# Mutating a nanobody against cytidine deaminase

The target is cytidine deaminase from Rhabditida.

Target sequence: MATTKANLTQFEQELVDKAVGAMEKAYCKYSGFKVGAALVCEDGEIIIGANHENASYGATICAERSAMVTALTKGHRKFKLLAVATELEAPCSPCGICRQYLIEFGDYKVILGSSTSDQIIETTTYGLLPYAFTPKSLDDHEKEAEERNHQEGEKKH

Starting nanobody, numbered sequentially along the chain: DVQLVESGGGVVQPGGSLRLSCVASGYSYSFDTMGWYRQAPGKEREKVAHILSYDYTLYADSAKGRFTISRDESKNTVYLQMNSLRPEDTAAYYCRAINSDYDDSYWGQGTLVTVSS

The two are predicted to dock like this:
Amino acid sequence: MATTKANLTQFEQELVDKAVGAMEKAYCKYSGFKVGAALVCEDGEIIIGANHENASYGATICAERSAMVTALTKGHRKFKLLAVATELEAPCSPCGICRQYLIEFGDYKVILGSSTSDQIIETTTYGLLPYAFTPKSLDDHEKEAEERNHQEGEKKH
Amino acid sequence: DVQLVESGGGVVQPGGSLRLSCVASGYSYSFDTMGWYRQAPGKEREKVAHILSYDYTLYADSAKGRFTISRDESKNTVYLQMNSLRPEDTAAYYCRAINSDYDDSYWGQGTLVTVSS
């Protein structure tokens, strides 16, 4: 949902500011496009991330994934809120790889902001990736495969 | 040197209340998160409640509706008001403070809460 920074809670405004501050840590030699992220874990630890570009473009790590990988390595598995900020006046959405990465760990709030405007998009990981392939998709496949094997064993009995 | 000192633990009957306090001292920068964990004998430490800037609060499911975290910044103190206590709330309660900018966290020594008749 599109809104402005002033309509966010003060904590959410601070989190966007932390995401903007994280842009200073970007390594973006090739594009010059700085992205910052700030991630709130379930115990309130806040973890920042910034994009790190690579000459092999497929090896680039987005700001969102940078923060998430750091959090996961520290043992976090549940998240409450993510802020992402770029230099664009209009809030920029995560790329498809990042959307898939984020949704792996459930549905939580995502705030997209800007270092150059007060424009905000409020969304969730589920809102960013409708009809996503998730761990549930794999659980369903395993269950159906188990049922097929059981039924097949009964026929051969 | 950073020091966190918990107090307010004790023995209480089921349905009773306790208020835990955690006083922080000896720090050269502010913490962006303070909160409470607990550990019952033979179990893993689990989160209970946390408070961030602007009174943004986080609660474990087991604490929602019964526990309230609050902060008095003038006293560098975080409180956990625990109401409607149950025997399963029996644990050592630990205060934790986090400064995410420096990737620092600190733990208190713990205060014991026992809920029994």

All structures here were generated by a model, and all effects on binding were predicted by scoring them, not measured.

## 1. S53T and Y56I

This pair of CDR2 mutations scored far below the starting design. The nanobody's S53 had donated a hydrogen bond to the target's E14, while its Y56 lay against the target's F11. The model could not place the mutant with confidence. Threonine keeps a hydroxyl but isoleucine has no ring, so the lost aromatic pairing was a plausible cause.

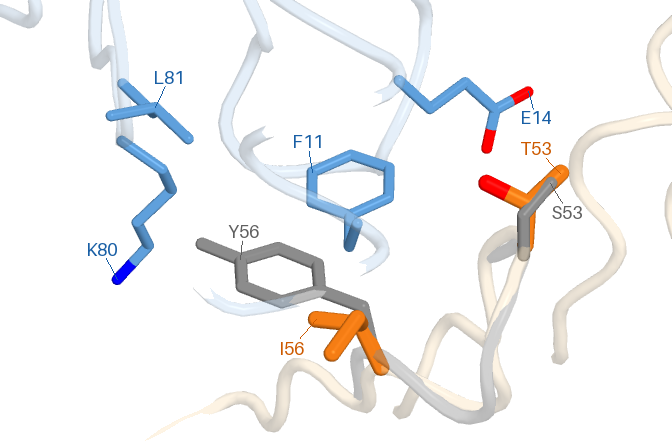
Y56I and S53T, laid onto the starting pose near target residues F11 and E14, with old side chains in gray, new ones in orange and the target's in blue. Throughout, dashed lines are the polar contacts of just the one model drawn; only those that persist from model to model count as bonds in the text.

## 2. Y54K and Y56F

With Y54K and Y56F, predicted affinity decreased sharply from the start. The nanobody's Y54 had covered Q10, F11 and E14 on a target helix, and the mutant had no reliable pose. Phenylalanine preserves the ring at 56, whereas lysine swaps a broad face for a flexible, charged chain. That made Y54K the likelier culprit, though neither was tested alone.

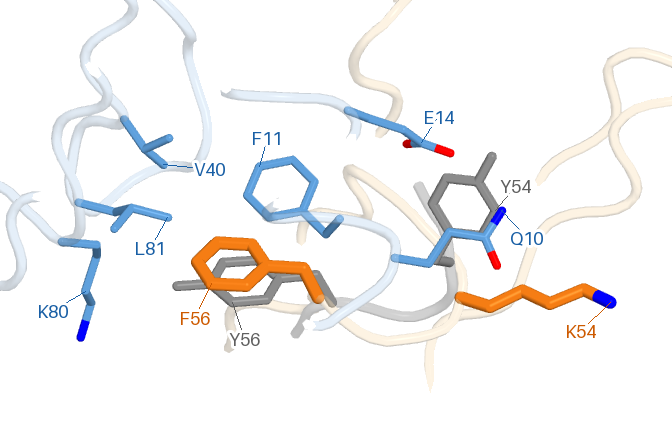
Y54K and Y56F beside target residues Q10, F11, E14 and K80.

## 3. Y54M and I98F

Combining Y54M in CDR2 with I98F in CDR3 ranked worse than the start. Methionine still touched the target's Q10 and F11 but no longer met E14. F98 leaned on the target's E45 as isoleucine had. Elsewhere, the nanobody's S100 lost its packing against the target's I46, and its K64 came close to the target's similarly charged K80. Either mutation could have contributed to the drop.

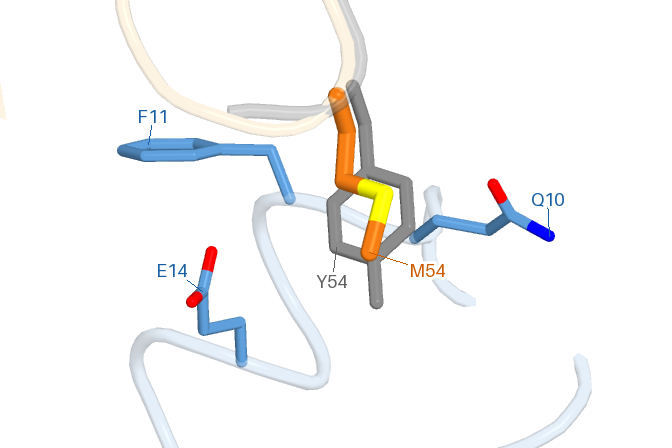
Y54M next to target residues Q10, F11 and E14.

## 4. S53T

On its own, S53T scored about level with the starting design, which remained the best design so far. Threonine kept the hydrogen bond to the target's E14 and added packing against it, while the nanobody's K47 lost its salt bridge to the target's E42. Since S53T was tolerated, the first mutant's drop probably involved Y56I.

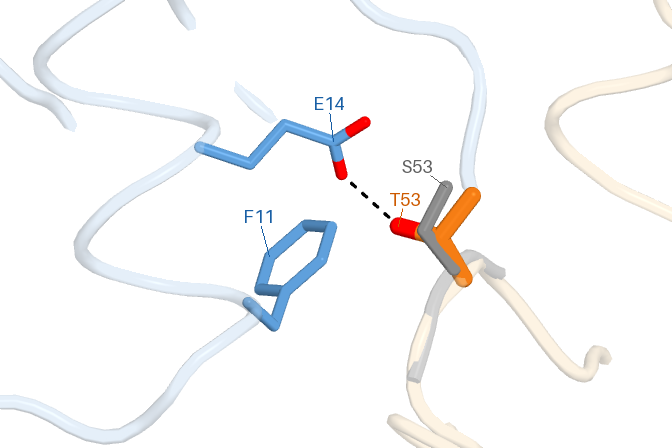
S53T with target residues F11 and E14.

## 5. D32G and Y56R

The mutant carrying D32G and Y56R was far less likely to bind, by the model. D32, in CDR1, had only grazed the target's K18, while Y56 had rested on the target's F11. No dependable pose emerged. Putting a charge beside that hydrophobic ring may have been costly, although glycine could also have loosened CDR1.

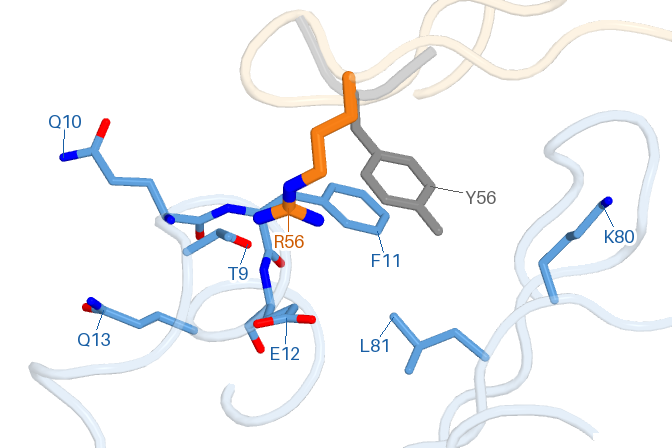
Y56R, laid onto the starting pose among target residues including Q10, F11 and K80.

## 6. S100A and D101N

Predicted affinity decreased with S100A and D101N, both in CDR3. Alanine still sat against the target's I46 but lost serine's hydrogen bond to its backbone. Neutral N101 gave up the salt bridge to the target's K18 and hardly reached it. The nanobody's D32 paired with K18 instead, which apparently did not make up for the two polar losses.

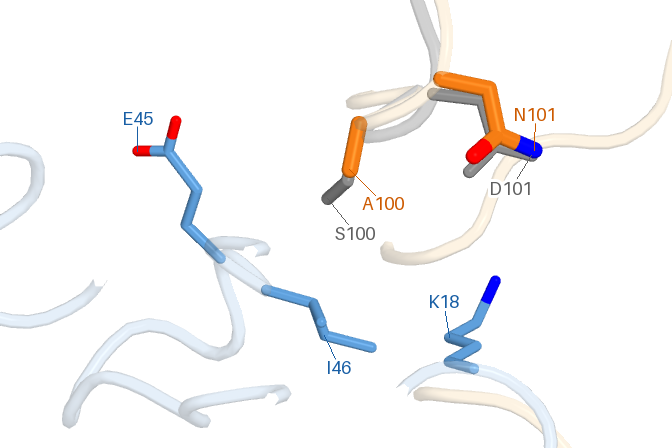
S100A and D101N near target residues K18, E45 and I46.

## 7. L58I

L58I, in CDR2, scored above the start and became the best design so far. Leucine had packed against the target's K80, and isoleucine touched both K80 and E42. Those residues have charged tips but nonpolar stems, and branching closer to the backbone may have let isoleucine fit both. The gain came even though the nanobody's K47 lost its salt bridge to E42.

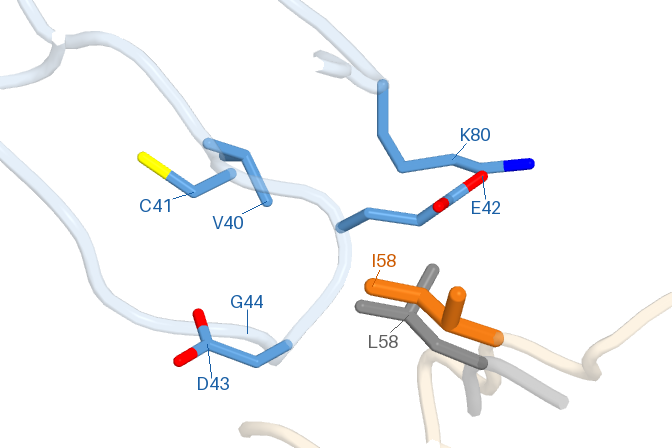
L58I near target residues E42 and K80.

## 8. I58V

Shortening the same side chain with I58V ranked far worse than the L58I design. Valine kept the target's K80 but traded E42 for D43 and G44, and the pose shifted. The nanobody's T33 lost its hydrogen bond and packing with the target's G44, and its K47 came off E42.

New salt bridges, from the nanobody's D32 to the target's K18 and from K47 to the target's D43, did not compensate. Isoleucine's extra carbon seems to have helped hold the nanobody in register.

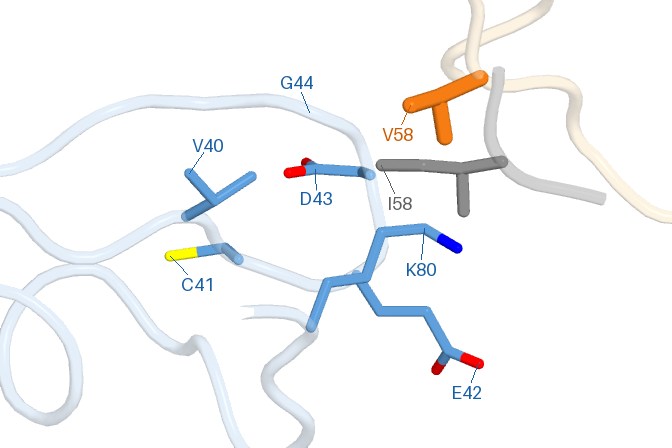
I58V beside target residues E42, D43, G44 and K80.

## 9. Y56M and D103W

Y56M together with D103W scored far below the best design so far. The model found no convincing arrangement for the complex. Methionine removed the ring facing the target's F11. In CDR3, tryptophan removed a charge that sat awkwardly near the target's E45, but that same charge had formed a salt bridge with the target's K74. Either loss, or tryptophan's bulk, could explain the result.

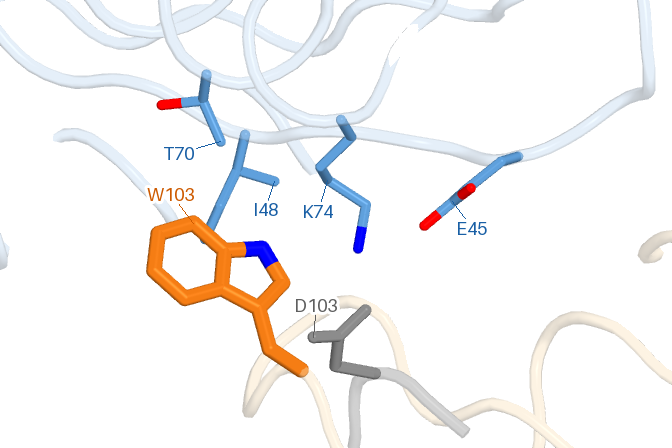
D103W near target residues E45, I48, T70 and K74.

## 10. I98S

I98S left predicted affinity essentially unchanged and was not carried forward. Isoleucine had packed against the target's E45, which serine only brushed. The nanobody's S100 also lost its hydrogen bond to the backbone of the target's I46. Meanwhile its D32 gained contacts with the target's I46 and K18, at the price of approaching the negative E14. Bulk at 98 looked dispensable, perhaps because these changes balanced out.

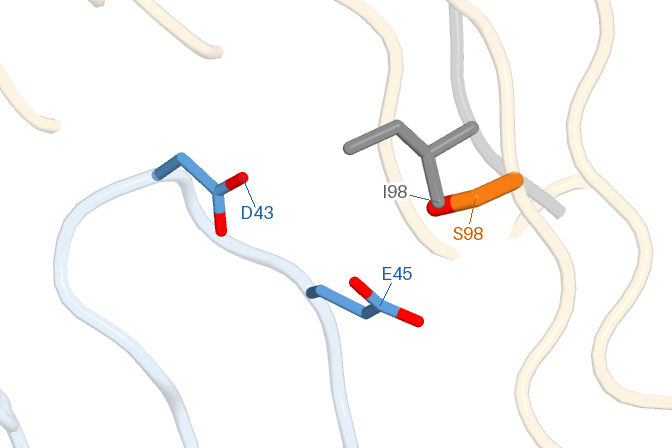
I98S with target residues D43 and E45.

## 11. L52F and I98N

By the model, L52F with I98N was less likely to bind than the best design so far. In CDR2, phenylalanine kept leucine's contacts with the target's F11 and G44 and added V40 and I46. N98 left the target's E45 and hydrogen-bonded to the G44 backbone. The nanobody's D32 and Y37 gained contacts too.

However, the nanobody's R96 lost its salt bridge to the target's D43, and S100 lost its bond to the target's I46 backbone. Those losses may have outweighed the wider packing.

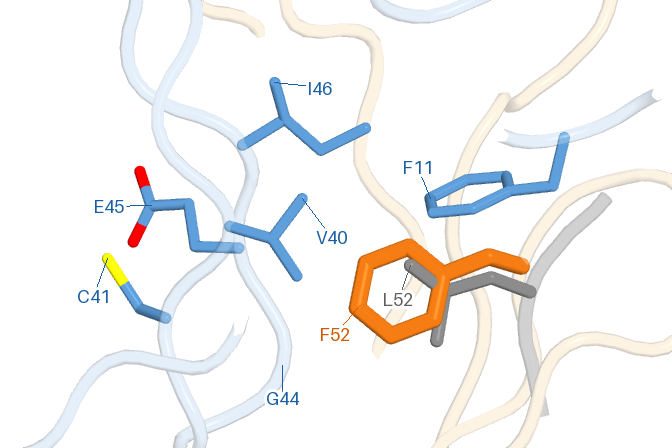
L52F among target residues F11, V40, G44 and I46.

## 12. S100R

The single mutation S100R caused a large decrease in predicted affinity. Serine had nestled against the target's I46 and hydrogen-bonded to its backbone, and with arginine the pose became uncertain. A position so close to the target's main chain probably has little room for a long, charged side chain.

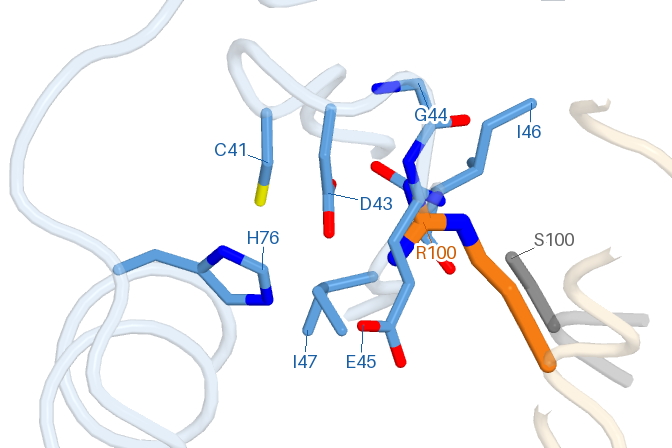
S100R, laid onto the earlier pose near target residues G44, E45, I46 and H76.

## 13. I58H

I58H ranked far worse than the best design so far. Isoleucine had fitted against the target's E42 and K80, but the histidine mutant could not be docked reliably. Although both neighbours are charged, a flat, polar ring was apparently a poor substitute for a branched hydrocarbon.

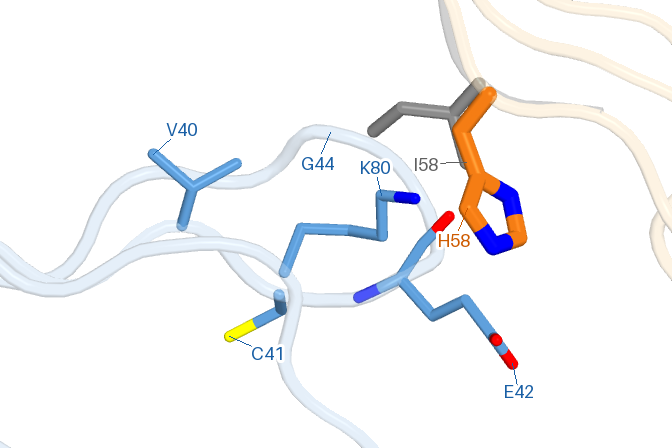
I58H, laid onto the earlier pose near target residues V40, E42 and K80.

## 14. L52P

With L52P, the nanobody was much less likely to bind, by the model. Leucine had spanned the target's F11 and G44, and no trustworthy pose remained without it. Proline has less reach and constrains the backbone, so it may have both vacated this patch and distorted CDR2.

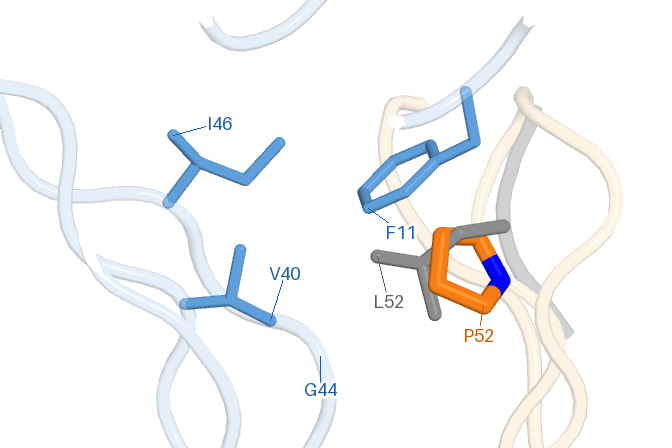
L52P, laid onto the earlier pose by target residues F11, V40, G44 and I46.

## 15. Y54H and I58Y

Y54H paired with I58Y scored far below the best design so far, again without a settled pose. Histidine offered a smaller, more polar ring to the target's Q10, F11 and E14. Tyrosine put a large ring where isoleucine had met the target's E42 and K80. I58Y echoed the result for I58H, but the two mutations here could not be separated.

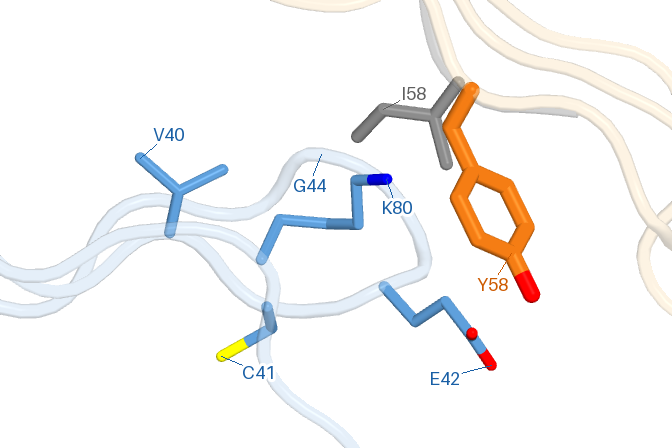
I58Y, laid onto the earlier pose near target residues V40, E42 and K80.

## 16. L52D and S53N

Predicted affinity fell steeply for L52D with S53N, and the model could not position the mutant with any certainty. Aspartate brought a charge to where leucine had met the target's F11 and G44, which would be costly to bury. Asparagine can form hydrogen bonds, but may not have matched serine's geometry with the target's E14.

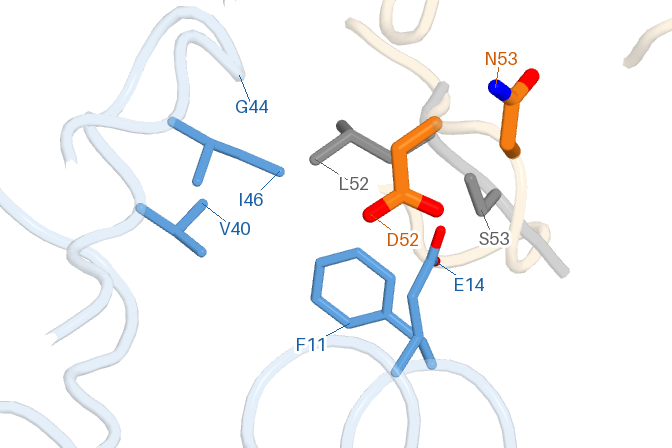
L52D and S53N, laid onto the earlier pose near target residues F11, E14, G44 and I46.

## 17. Y29G and S53T

Adding Y29G and S53T to the L58I design ranked better, and both were carried forward. T53 again kept the hydrogen bond to the target's E14 while also packing against it. Position 29, in CDR1, made no lasting contact with the target as either tyrosine or glycine.

The contacts did not fully explain the gain, since S53T had been neutral in the starting design. Glycine may have acted indirectly on the loop, or threonine may have worked better alongside I58.

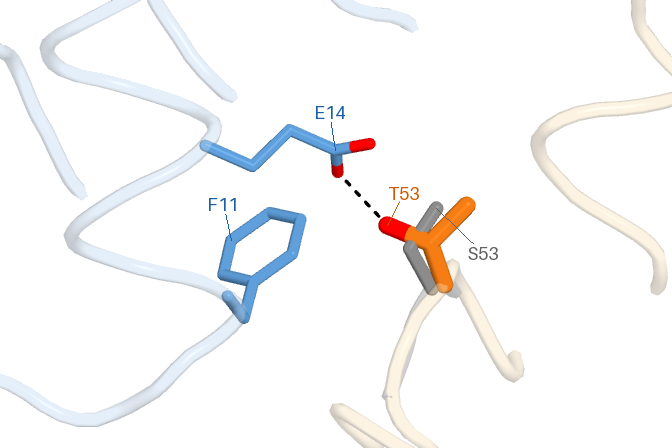
S53T beside target residues F11 and E14.

## 18. Y54R

Y54R scored far below the new best design so far. Tyrosine had lain across the target's Q10, F11 and E14, whereas arginine held no consistent contact, even with the negative E14 nearby. As the only mutation tested alone at 54, it gave the clearest sign that this helix favors tyrosine's broad face over a positive charge.

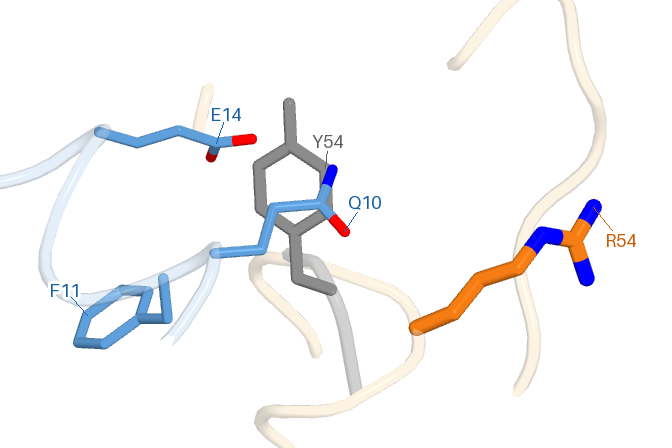
Y54R near target residues Q10, F11 and E14.

## What this target wants from a binder

The best design overall carried Y29G, S53T and L58I. It ranked far better than the start, with a confidently predicted interface.

Final sequence: DVQLVESGGGVVQPGGSLRLSCVASGYSGSFDTMGWYRQAPGKEREKVAHILTYDYTIYADSAKGRFTISRDESKNTVYLQMNSLRPEDTAAYYCRAINSDYDDSYWGQGTLVTVSS

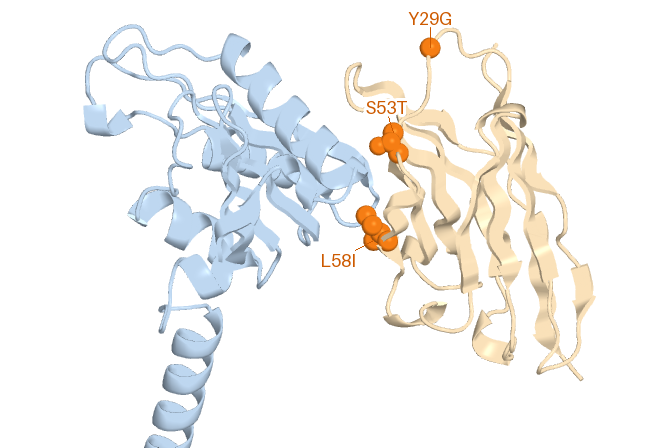
The final complex, with the target in pale blue, the nanobody in pale orange and the side chains that differ from the start as orange spheres.

The predictions favor a closely fitted CDR2. Around the target's F11, that means leucine at nanobody position 52 and tyrosines at 54 and 56, though 56 was only ever mutated alongside another position. A small hydroxyl-bearing residue at 53 suits the target's E14. Against the target's E42 and K80, isoleucine at 58 did best, with leucine behind it and valine and histidine far worse.

They also favor keeping the polar anchors around that core. The nanobody's Y37, H50 and R96 engaged the target's D43, while its T33 and S100 bonded to the backbone of the target's G44 and I46. Its D101 and D103 paired with the target's K18 and K74. Most of these were never tested individually. Position 98 tolerated serine, and the salt bridge from the nanobody's K47 to the target's E42 was dispensable.

The changes to avoid, by the model, are charged residues around the target's F11, proline at nanobody position 52, rings or a shorter chain at 58, and a long side chain such as arginine at 100. Extra contacts did not help when they came with the loss of existing anchors.